# Side-chain replacements in a nanobody designed against DprA

The nanobody covered a surface of helices, strands and loops on DNA processing protein DprA from an unclassified Methylobacterium, where aromatic side chains lay alongside charged ones. The target sequence may represent a single domain.

Target sequence: MLARLKSAEPALRANGVASLYLFGSHARDEARDDSDIDVFVDPAPGVTFGFLPFMAAYEAIEAAVGARVDYGTRSGLHPVLRPTIERDAVRVF

Starting nanobody (VHH) sequence: DVQLVESGGGLVQPGGSLRLSCAASGRTDSILAMGWFRQAPGKEREFVVAIFNGGGTYDAVSLEGRFTISRDNAKNTVYLQINSLRPEDTAVYYCASAFWFRGGGLESEENFDYWGQGTLVTVSS

Predicted starting complex, target first:
Amino acid sequence: MLARLKSAEPALRANGVASLYLFGSHARDEARDDSDIDVFVDPAPGVTFGFLPFMAAYEAIEAAVGARVDYGTRSGLHPVLRPTIERDAVRVF
Amino acid sequence: DVQLVESGGGLVQPGGSLRLSCAASGRTDSILAMGWFRQAPGKEREFVVAIFNGGGTYDAVSLEGRFTISRDNAKNTVYLQINSLRPEDTAVYYCASAFWFRGGGLESEENFDYWGQGTLVTVSS
């Protein structure tokens, strides 16, 4: 999983992504083969991370993993869950 | 934890124009996108248009550009400008907000987390 996600790094950086994190069951090494893949990104400082770069980054991640991906930015994490998610997340790059 | 309140619906004549508003409150700083859906009587709810954080917009091809979304960031409010109204535009119009993207098409309801109660637009025949 991490190696597949890492392969998306050049495309993500080209779209203004500074970091990519894996979380949820895959980050805890508890995933089944049919588990959804949960990721979040941090945009680079000073970059407007609007519609086009957001969707381009999504498409690169989905292509790299070949499976359904739940995707957003760190600021989009639910506030109740964010401390747990951030603590358990695995930094891909 | 986000509330959306639509306003501006009403009765209009064919060929007229109308502007709907959607005021967002609560956890608004984290909103990824806001959009408009509509549901005509006896039909499934359909995507109209959305605006992303940072500016880009996306509209349904079938609506031929008659629907324009805009945003006032200072008020956390989006607007739907509806031009050249037709009787088939009669519907309840819903504002929706997205925080996360779960795959599928951009117009998919599964990507929108919070919904307003809707505002009725009636176009006289």

Residues were numbered sequentially along each chain, not by an antibody scheme. Initially, the binder's CDR3 lay against the target's strand around Tyr71 and the helix bearing Phe51 to Tyr58. CDR2 also met that helix, while CDR1 reached target Phe54, Ser75 and Pro79.

None of these binders was made or tested, and all structures and binding effects are predictions. Each design was built from and compared with the reference, the best design up to that point.

## 1. Gly104Tyr

Binder Gly104, in CDR3, only grazed target Tyr58. The predictions indicated that Gly104Tyr likely favored complex formation, and this design became the reference. The tyrosine lay against target Arg68 and hydrogen-bonded to it. An aromatic ring offers arginine a broad face that glycine lacks, which may explain the gain.

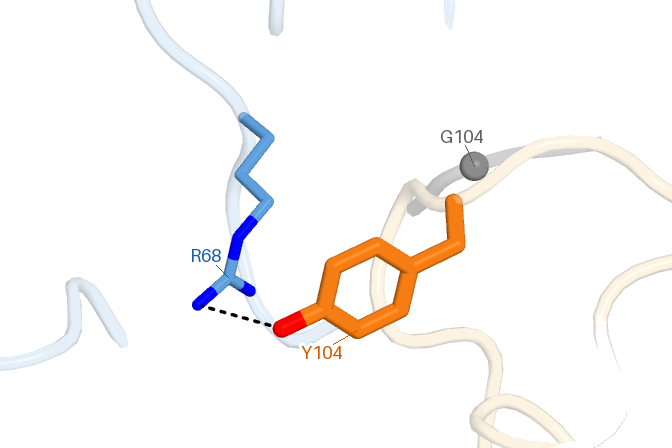
Gly104Tyr near target Arg68, with the old side chain in gray, the new one in orange and target residues in blue. In every panel, a dashed line is a polar contact in that particular model; the text follows the consensus of the predictions, so the two can differ.

## 2. Gly103Leu

The neighboring binder Gly103 lightly touched target Tyr58, Glu62, Arg68 and Val69. With Gly103Leu, the modelled binder appeared to bind much less tightly, and the replacement was dropped. The variant could not be placed reliably on the target. Leucine may have been too bulky here, or the loop may have needed a backbone conformation that favors glycine.

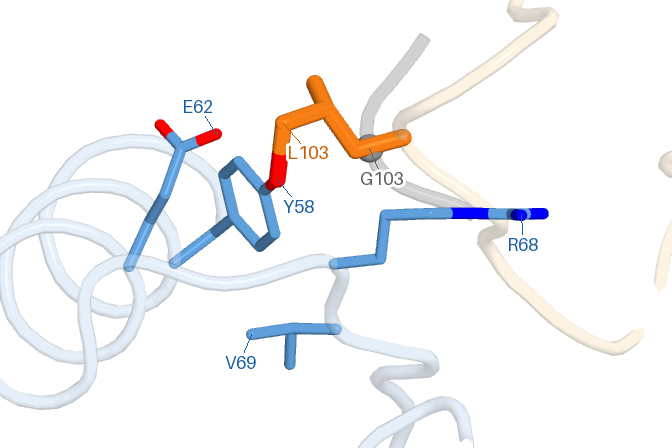
Gly103Leu with target Tyr58, Glu62, Arg68 and Val69.

## 3. Phe99Leu

Binder Phe99, in CDR3, made marginal contact with target Gly76. Modelling suggested that if Phe99Leu were made, binding would probably be compromised, so phenylalanine stayed. Leucine touched Gly76 just as lightly, leaving the loss unexplained by contacts. The ring may have helped support the loop.

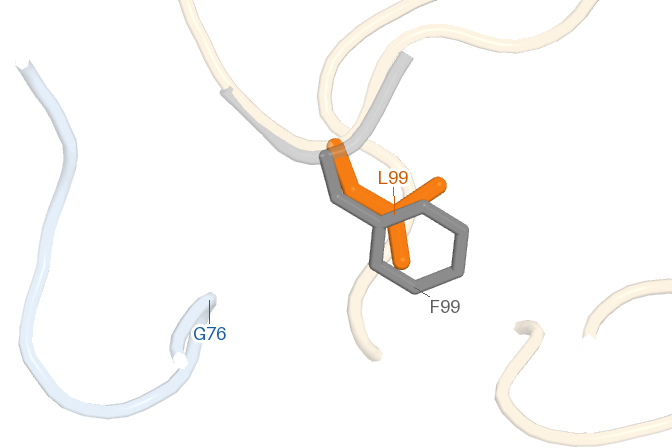
Phe99Leu beside target Gly76.

## 4. Arg27Ser

Binder Arg27, in CDR1, rested against the target's loop residues His78 and Pro79. The predicted outcome of Arg27Ser was a loss of binding, and arginine was kept. Serine made no persistent contact with the target, presumably being too short to reach those rings.

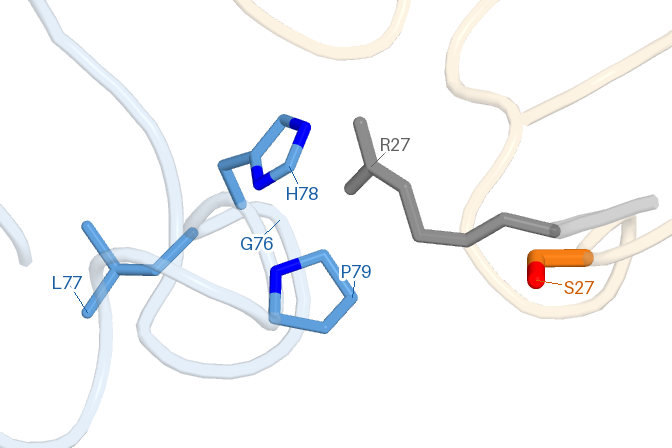
Arg27Ser with target Gly76, Leu77, His78 and Pro79.

## 5. Arg102His

Binder Arg102, in CDR3, lay against target Asp70 and formed a backbone hydrogen bond to target Arg68. In the Arg102His variant, the binder's computed hold on the target was stronger, making this the new reference. Histidine retained the backbone bond and hydrogen-bonded to Asp70, while binder Phe52 gained contact with target Phe54. The compact imidazole may have presented a donor to the carboxylate better than the long, flexible arginine did.

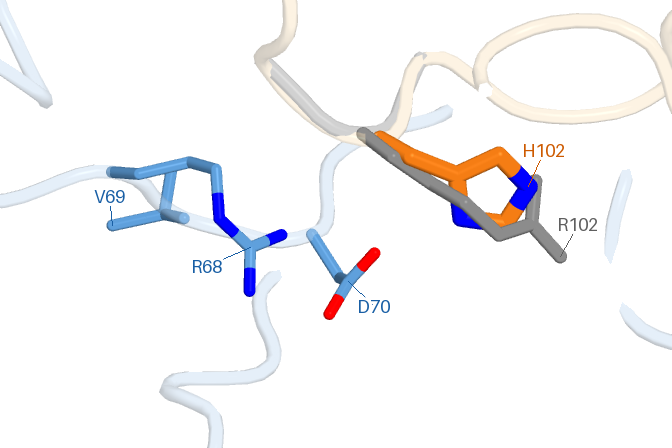
Arg102His with target Arg68, Val69 and Asp70.

## 6. Leu106Thr

Binder Leu106, in CDR3, contacted Phe51 and Met55 on the target helix. After Leu106Thr, the predicted interaction was essentially undisturbed, and the reference stood. Threonine kept only the Met55 contact, while binder Gly55 gained a backbone-to-backbone hydrogen bond with target Phe51. Either the lost contact mattered little or the new bond offset it.

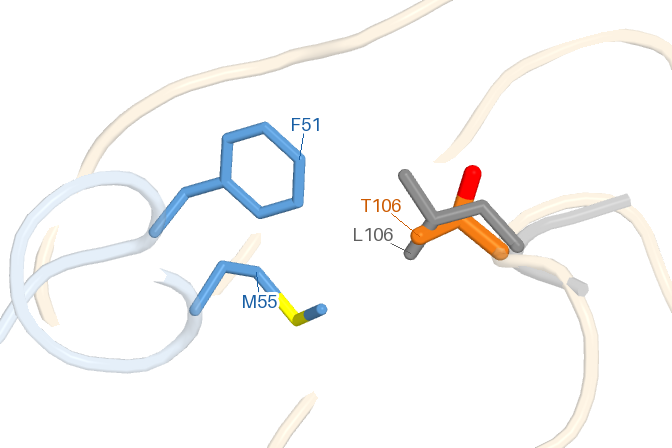
Leu106Thr beside target Phe51 and Met55.

## 7. Leu106Arg

The same binder leucine, against target Phe51 and Met55, was next replaced with arginine. In the model, Leu106Arg likely left complex formation unaffected, and leucine remained. Arginine kept only the Phe51 contact, and the backbone bond from binder Gly55 appeared again. Tolerance of both a small polar and a long charged residue suggested a partly exposed position.

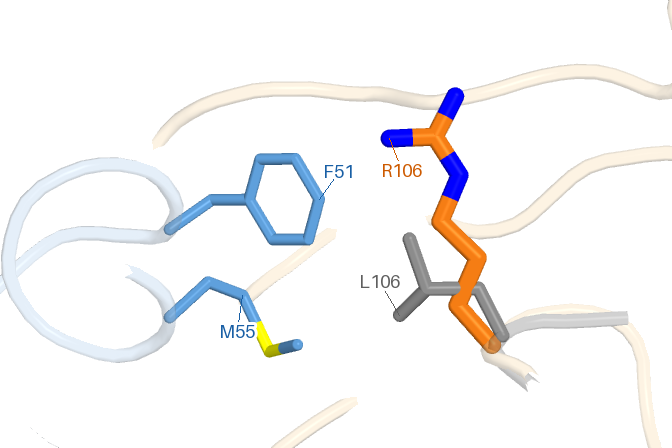
Leu106Arg beside target Phe51 and Met55.

## 8. Trp100Val

Binder Trp100, in CDR3, was nestled against target Phe23, Phe40, Asp70, Tyr71, Gly72, Gly76 and Leu77. With Trp100Val, the binder appeared far less tightly bound in the predictions, and the design was discarded. No dependable binding arrangement emerged. The target's glycines leave room for a ring to approach the backbone, and short, branched valine probably could not fill that space.

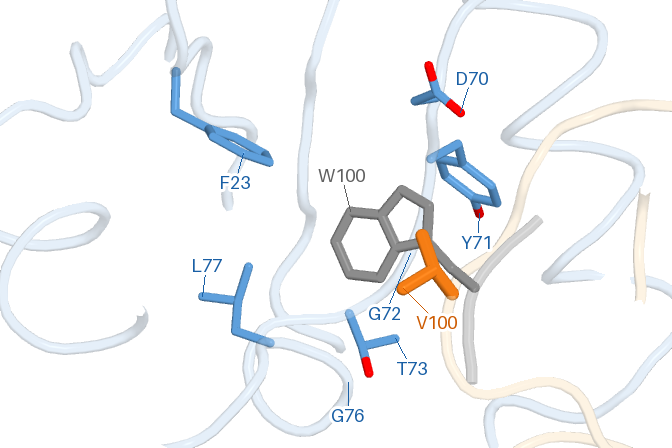
Trp100Val laid onto the earlier design's pose, with target Phe23, Asp70, Tyr71, Gly72, Thr73, Gly76 and Leu77.

## 9. Gly54Ala

Binder Gly54, in CDR2, had no lasting contact with the target. If Gly54Ala were made, binding would probably be improved according to the model, and the reference was updated. Alanine brushed the target loop at Thr48, Phe49 and Gly50. Binder Gly55 gained the backbone bond to target Phe51, while binder Arg27 lost contact with target His78. The methyl group may have steadied CDR2 without crowding it. The backbone bond alone was an uncertain explanation, having also appeared in designs 6 and 7 without a gain.

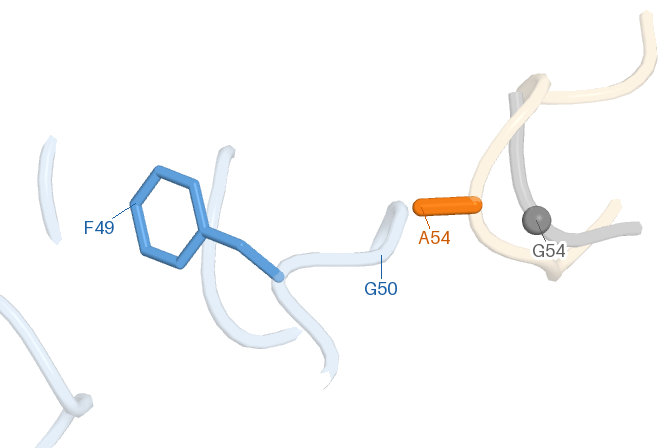
Gly54Ala near target Phe49 and Gly50.

## 10. Phe52Lys and Gly55Glu

In CDR2, binder Phe52 lay against target Phe51 and Phe54, and binder Gly55 made the backbone bond to Phe51. The computed outcome of Phe52Lys with Gly55Glu was a large loss of binding, and neither was kept.

Lysine still met both rings, touched target Gly50 and hydrogen-bonded to the backbone of target Phe49. Glutamate lost the backbone bond and only skimmed target Pro43 and Val47. Binder Asp59 displaced binder Tyr58 as a partner of target Phe51, suggesting that the loop had shifted. Added charges may have suited this nonpolar patch poorly, but their effects were not separated.

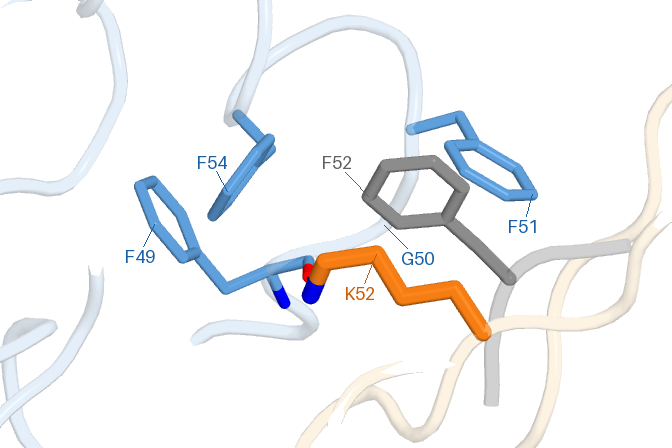
Phe52Lys with target Phe49, Gly50, Phe51 and Phe54.

## 11. Gly56Ile and Trp100Thr

Binder Gly56, in CDR2, grazed target Phe51, while binder Trp100 occupied the site around target Gly72. In the variant with Gly56Ile and Trp100Thr, the predicted hold was far weaker, and the reference was unchanged. The binder's position could not be established with confidence. Threonine resembles valine in shape, so an underfilled site was plausible, although isoleucine may also have contributed.

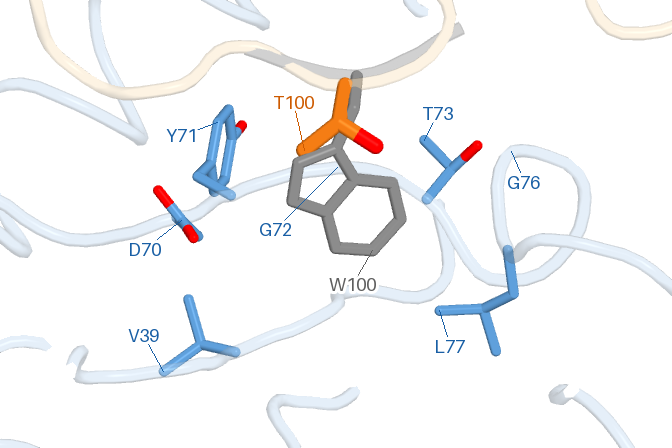
Trp100Thr with target Val39, Asp70, Tyr71, Gly72, Thr73, Gly76 and Leu77.

## 12. Tyr104Phe

In the current reference, binder Tyr104 rested on target Arg68 without the hydrogen bond seen earlier. Following Tyr104Phe, the modelled interaction was largely undisturbed, and tyrosine was retained. Phenylalanine made the same contact, which suggested that the ring mattered more than the hydroxyl.

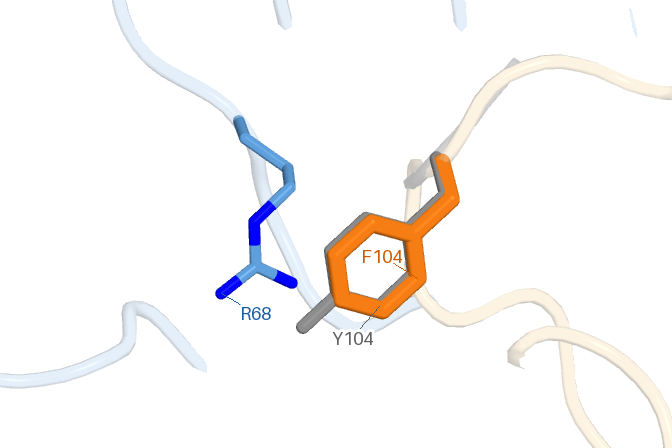
Tyr104Phe beside target Arg68.

## 13. Ala54Arg and Thr57Ile

In CDR2, binder Ala54 lightly touched target Thr48, Phe49 and Gly50, and binder Thr57 grazed target Phe51. By prediction, Ala54Arg with Thr57Ile likely disfavored complex formation, and both were dropped. Arginine settled against Phe49, isoleucine made no stable contact, and binder Phe52 gained contact with Gly50. These contacts did not explain the loss, which could not be assigned to either replacement.

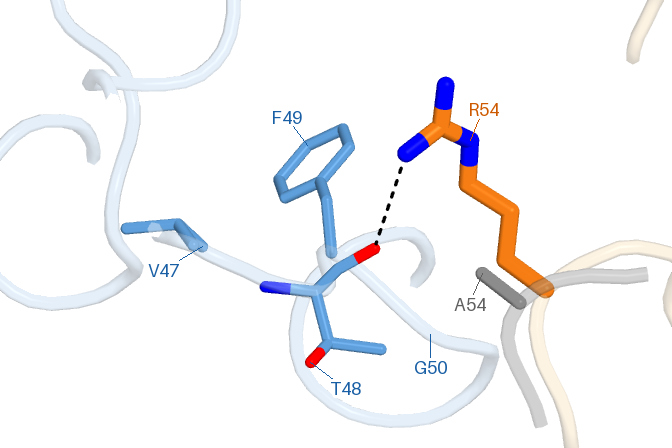
Ala54Arg with target Val47, Thr48, Phe49 and Gly50.

## 14. Gly56Leu and Trp100Leu

Binder Gly56 sat at the edge of target Phe51, and binder Trp100 spanned the site from target Phe23 to Leu77. With Gly56Leu and Trp100Leu, the computed binder appeared to bind less tightly, and the pair was not adopted.

Leu100 kept target Tyr71, Gly72 and Gly76 but lost Phe23, Phe40, Asp70 and Leu77. Leu56 pressed against target Phe51, while binder Gly55 and Tyr58 lost their contacts with it. Incomplete filling at position 100 and disturbance of CDR2 were both possible causes.

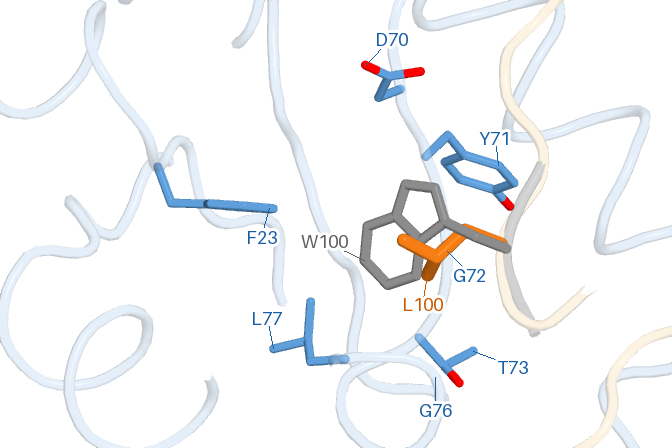
Trp100Leu with target Phe23, Asp70, Tyr71, Gly72, Thr73, Gly76 and Leu77.

## 15. Ala98Thr and Trp100Phe

Binder Ala98, in CDR3, had no regular target contact, whereas binder Trp100 lay against target Tyr71, Gly72 and their neighbors. If Ala98Thr and Trp100Phe were made together, predicted binding would probably be improved, and this design became the reference.

Phenylalanine preserved all the tryptophan's contacts except target Phe40, and threonine stayed off the target. Binder Phe99 settled onto target Gly76, and binder Arg27 regained target His78. A smaller flat ring may have seated the loop better, or threonine may have supported it from within. Neither replacement was examined alone.

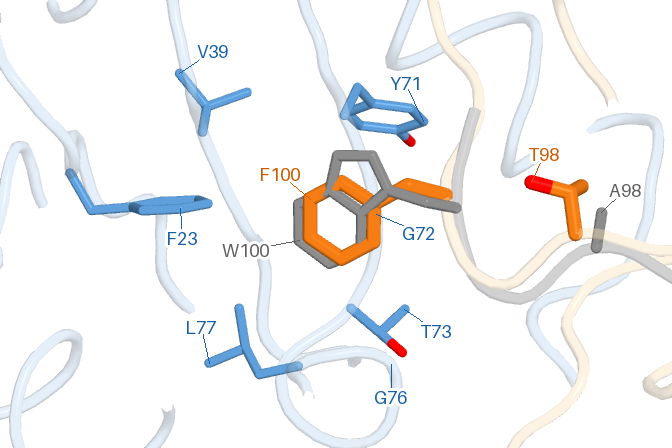
Trp100Phe and Ala98Thr with target Phe23, Val39, Tyr71, Gly72, Thr73, Gly76 and Leu77.

## 16. Phe52Val

Binder Phe52 contacted both target Phe51 and Phe54. The expected outcome of Phe52Val was a large loss of binding, so phenylalanine stayed. Valine reached only Phe51, which lost its contacts with binder Gly55 and Tyr58. Binder Ala54, Thr57 and Asp59 made new contacts, indicating a rearranged CDR2. The ring probably held the loop in register against the helix, a reading consistent with design 10.

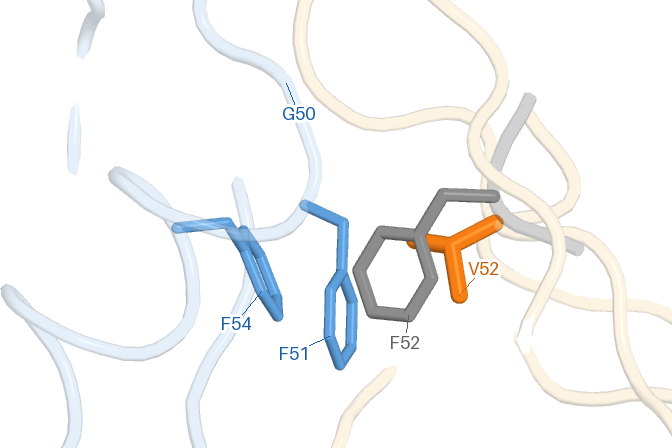
Phe52Val with target Gly50, Phe51 and Phe54.

## 17. Gly56Arg and Tyr58Met

In CDR2, binder Gly56 grazed target Phe51, and binder Tyr58 lay against it. In the variant with Gly56Arg and Tyr58Met, the modelled hold was weaker, and neither was carried forward.

Arginine contacted Phe51, but methionine lost touch with the target, and the backbone bond from binder Gly55 disappeared. Binder Phe101 lost its packing against target Tyr71, although binder Tyr104 regained a hydrogen bond to target Arg68. Either bulk at position 56 or removal of the tyrosine ring could have been responsible.

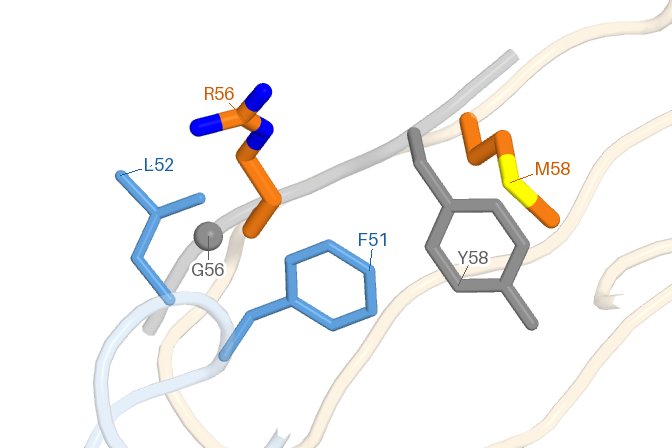
Gly56Arg and Tyr58Met near target Phe51 and Leu52.

## 18. Phe101Met and His102Arg

Binder Phe101, in CDR3, contacted target Phe54, Met55, Tyr58 and Tyr71 and shared a backbone hydrogen bond with Tyr71. Binder His102 hydrogen-bonded to target Arg68 and Asp70. Due to Phe101Met with His102Arg, the predicted interaction was severely undermined, and both were rejected. The model yielded no trustworthy placement. Arg102 had supported a defined complex in earlier designs, so suspicion fell on losing the ring that bridged helix and strand, but that replacement was not isolated.

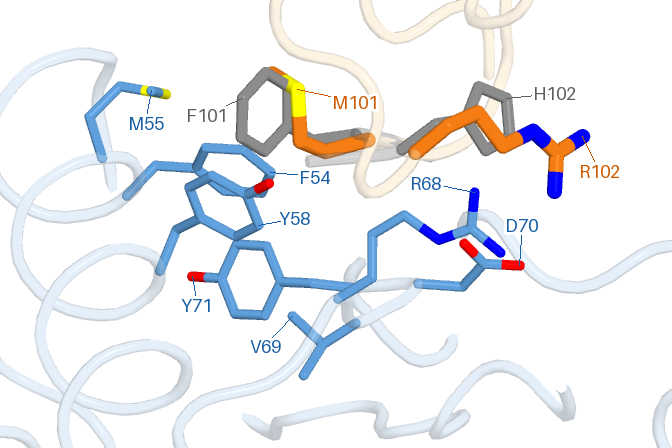
Phe101Met and His102Arg with target Phe54, Met55, Tyr58, Arg68, Val69, Asp70 and Tyr71.

## Overall result

Design 15 was the best overall, carrying Gly54Ala, Ala98Thr, Trp100Phe, Arg102His and Gly104Tyr. Its interface was modelled with confidence, and its predicted binding was far better than that of the starting nanobody.

Final sequence: DVQLVESGGGLVQPGGSLRLSCAASGRTDSILAMGWFRQAPGKEREFVVAIFNAGGTYDAVSLEGRFTISRDNAKNTVYLQINSLRPEDTAVYYCASTFFFHGYGLESEENFDYWGQGTLVTVSS

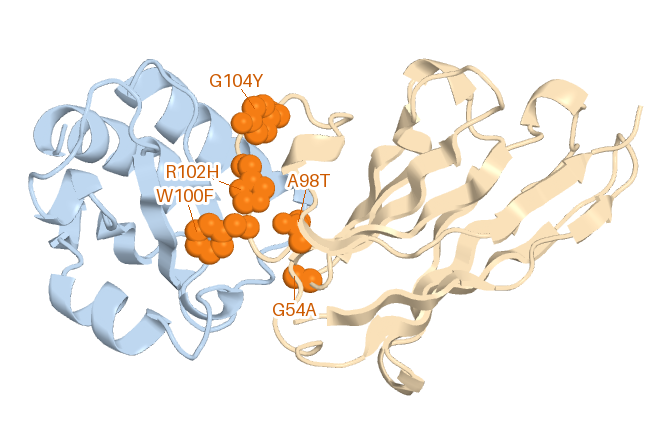
The final complex, with the target in pale blue, the binder in pale orange and side chains differing from the start as orange spheres.

## What the predictions favored

The predictions favored aromatic binder residues at the center of the interface. Position 100 suited a flat ring over target Gly72 and Gly76, with phenylalanine in the best design, alongside Thr98. Binder Phe101 bridged the target's helix and strand, and binder Phe52 engaged target Phe51 and Phe54, with binder Tyr58 also against Phe51.

Around this core, the models preferred histidine at binder position 102 to hydrogen-bond with target Asp70, and tyrosine or phenylalanine at 104 against target Arg68. They also favored phenylalanine at 99, the long Arg27 reaching target His78 and Pro79, and a small alanine at 54. Position 106 accepted leucine, threonine or arginine.

Predicted binding fell in every design that removed the ring at binder position 52, 58, 99, 100 or 101, or enlarged Gly55, Gly56 or Gly103. The evidence for positions 55, 56, 58 and 101 came only from paired replacements and was less certain. Overall, the predictions favored keeping the aromatic contacts and backbone hydrogen bonds intact and avoiding bulk at those glycines.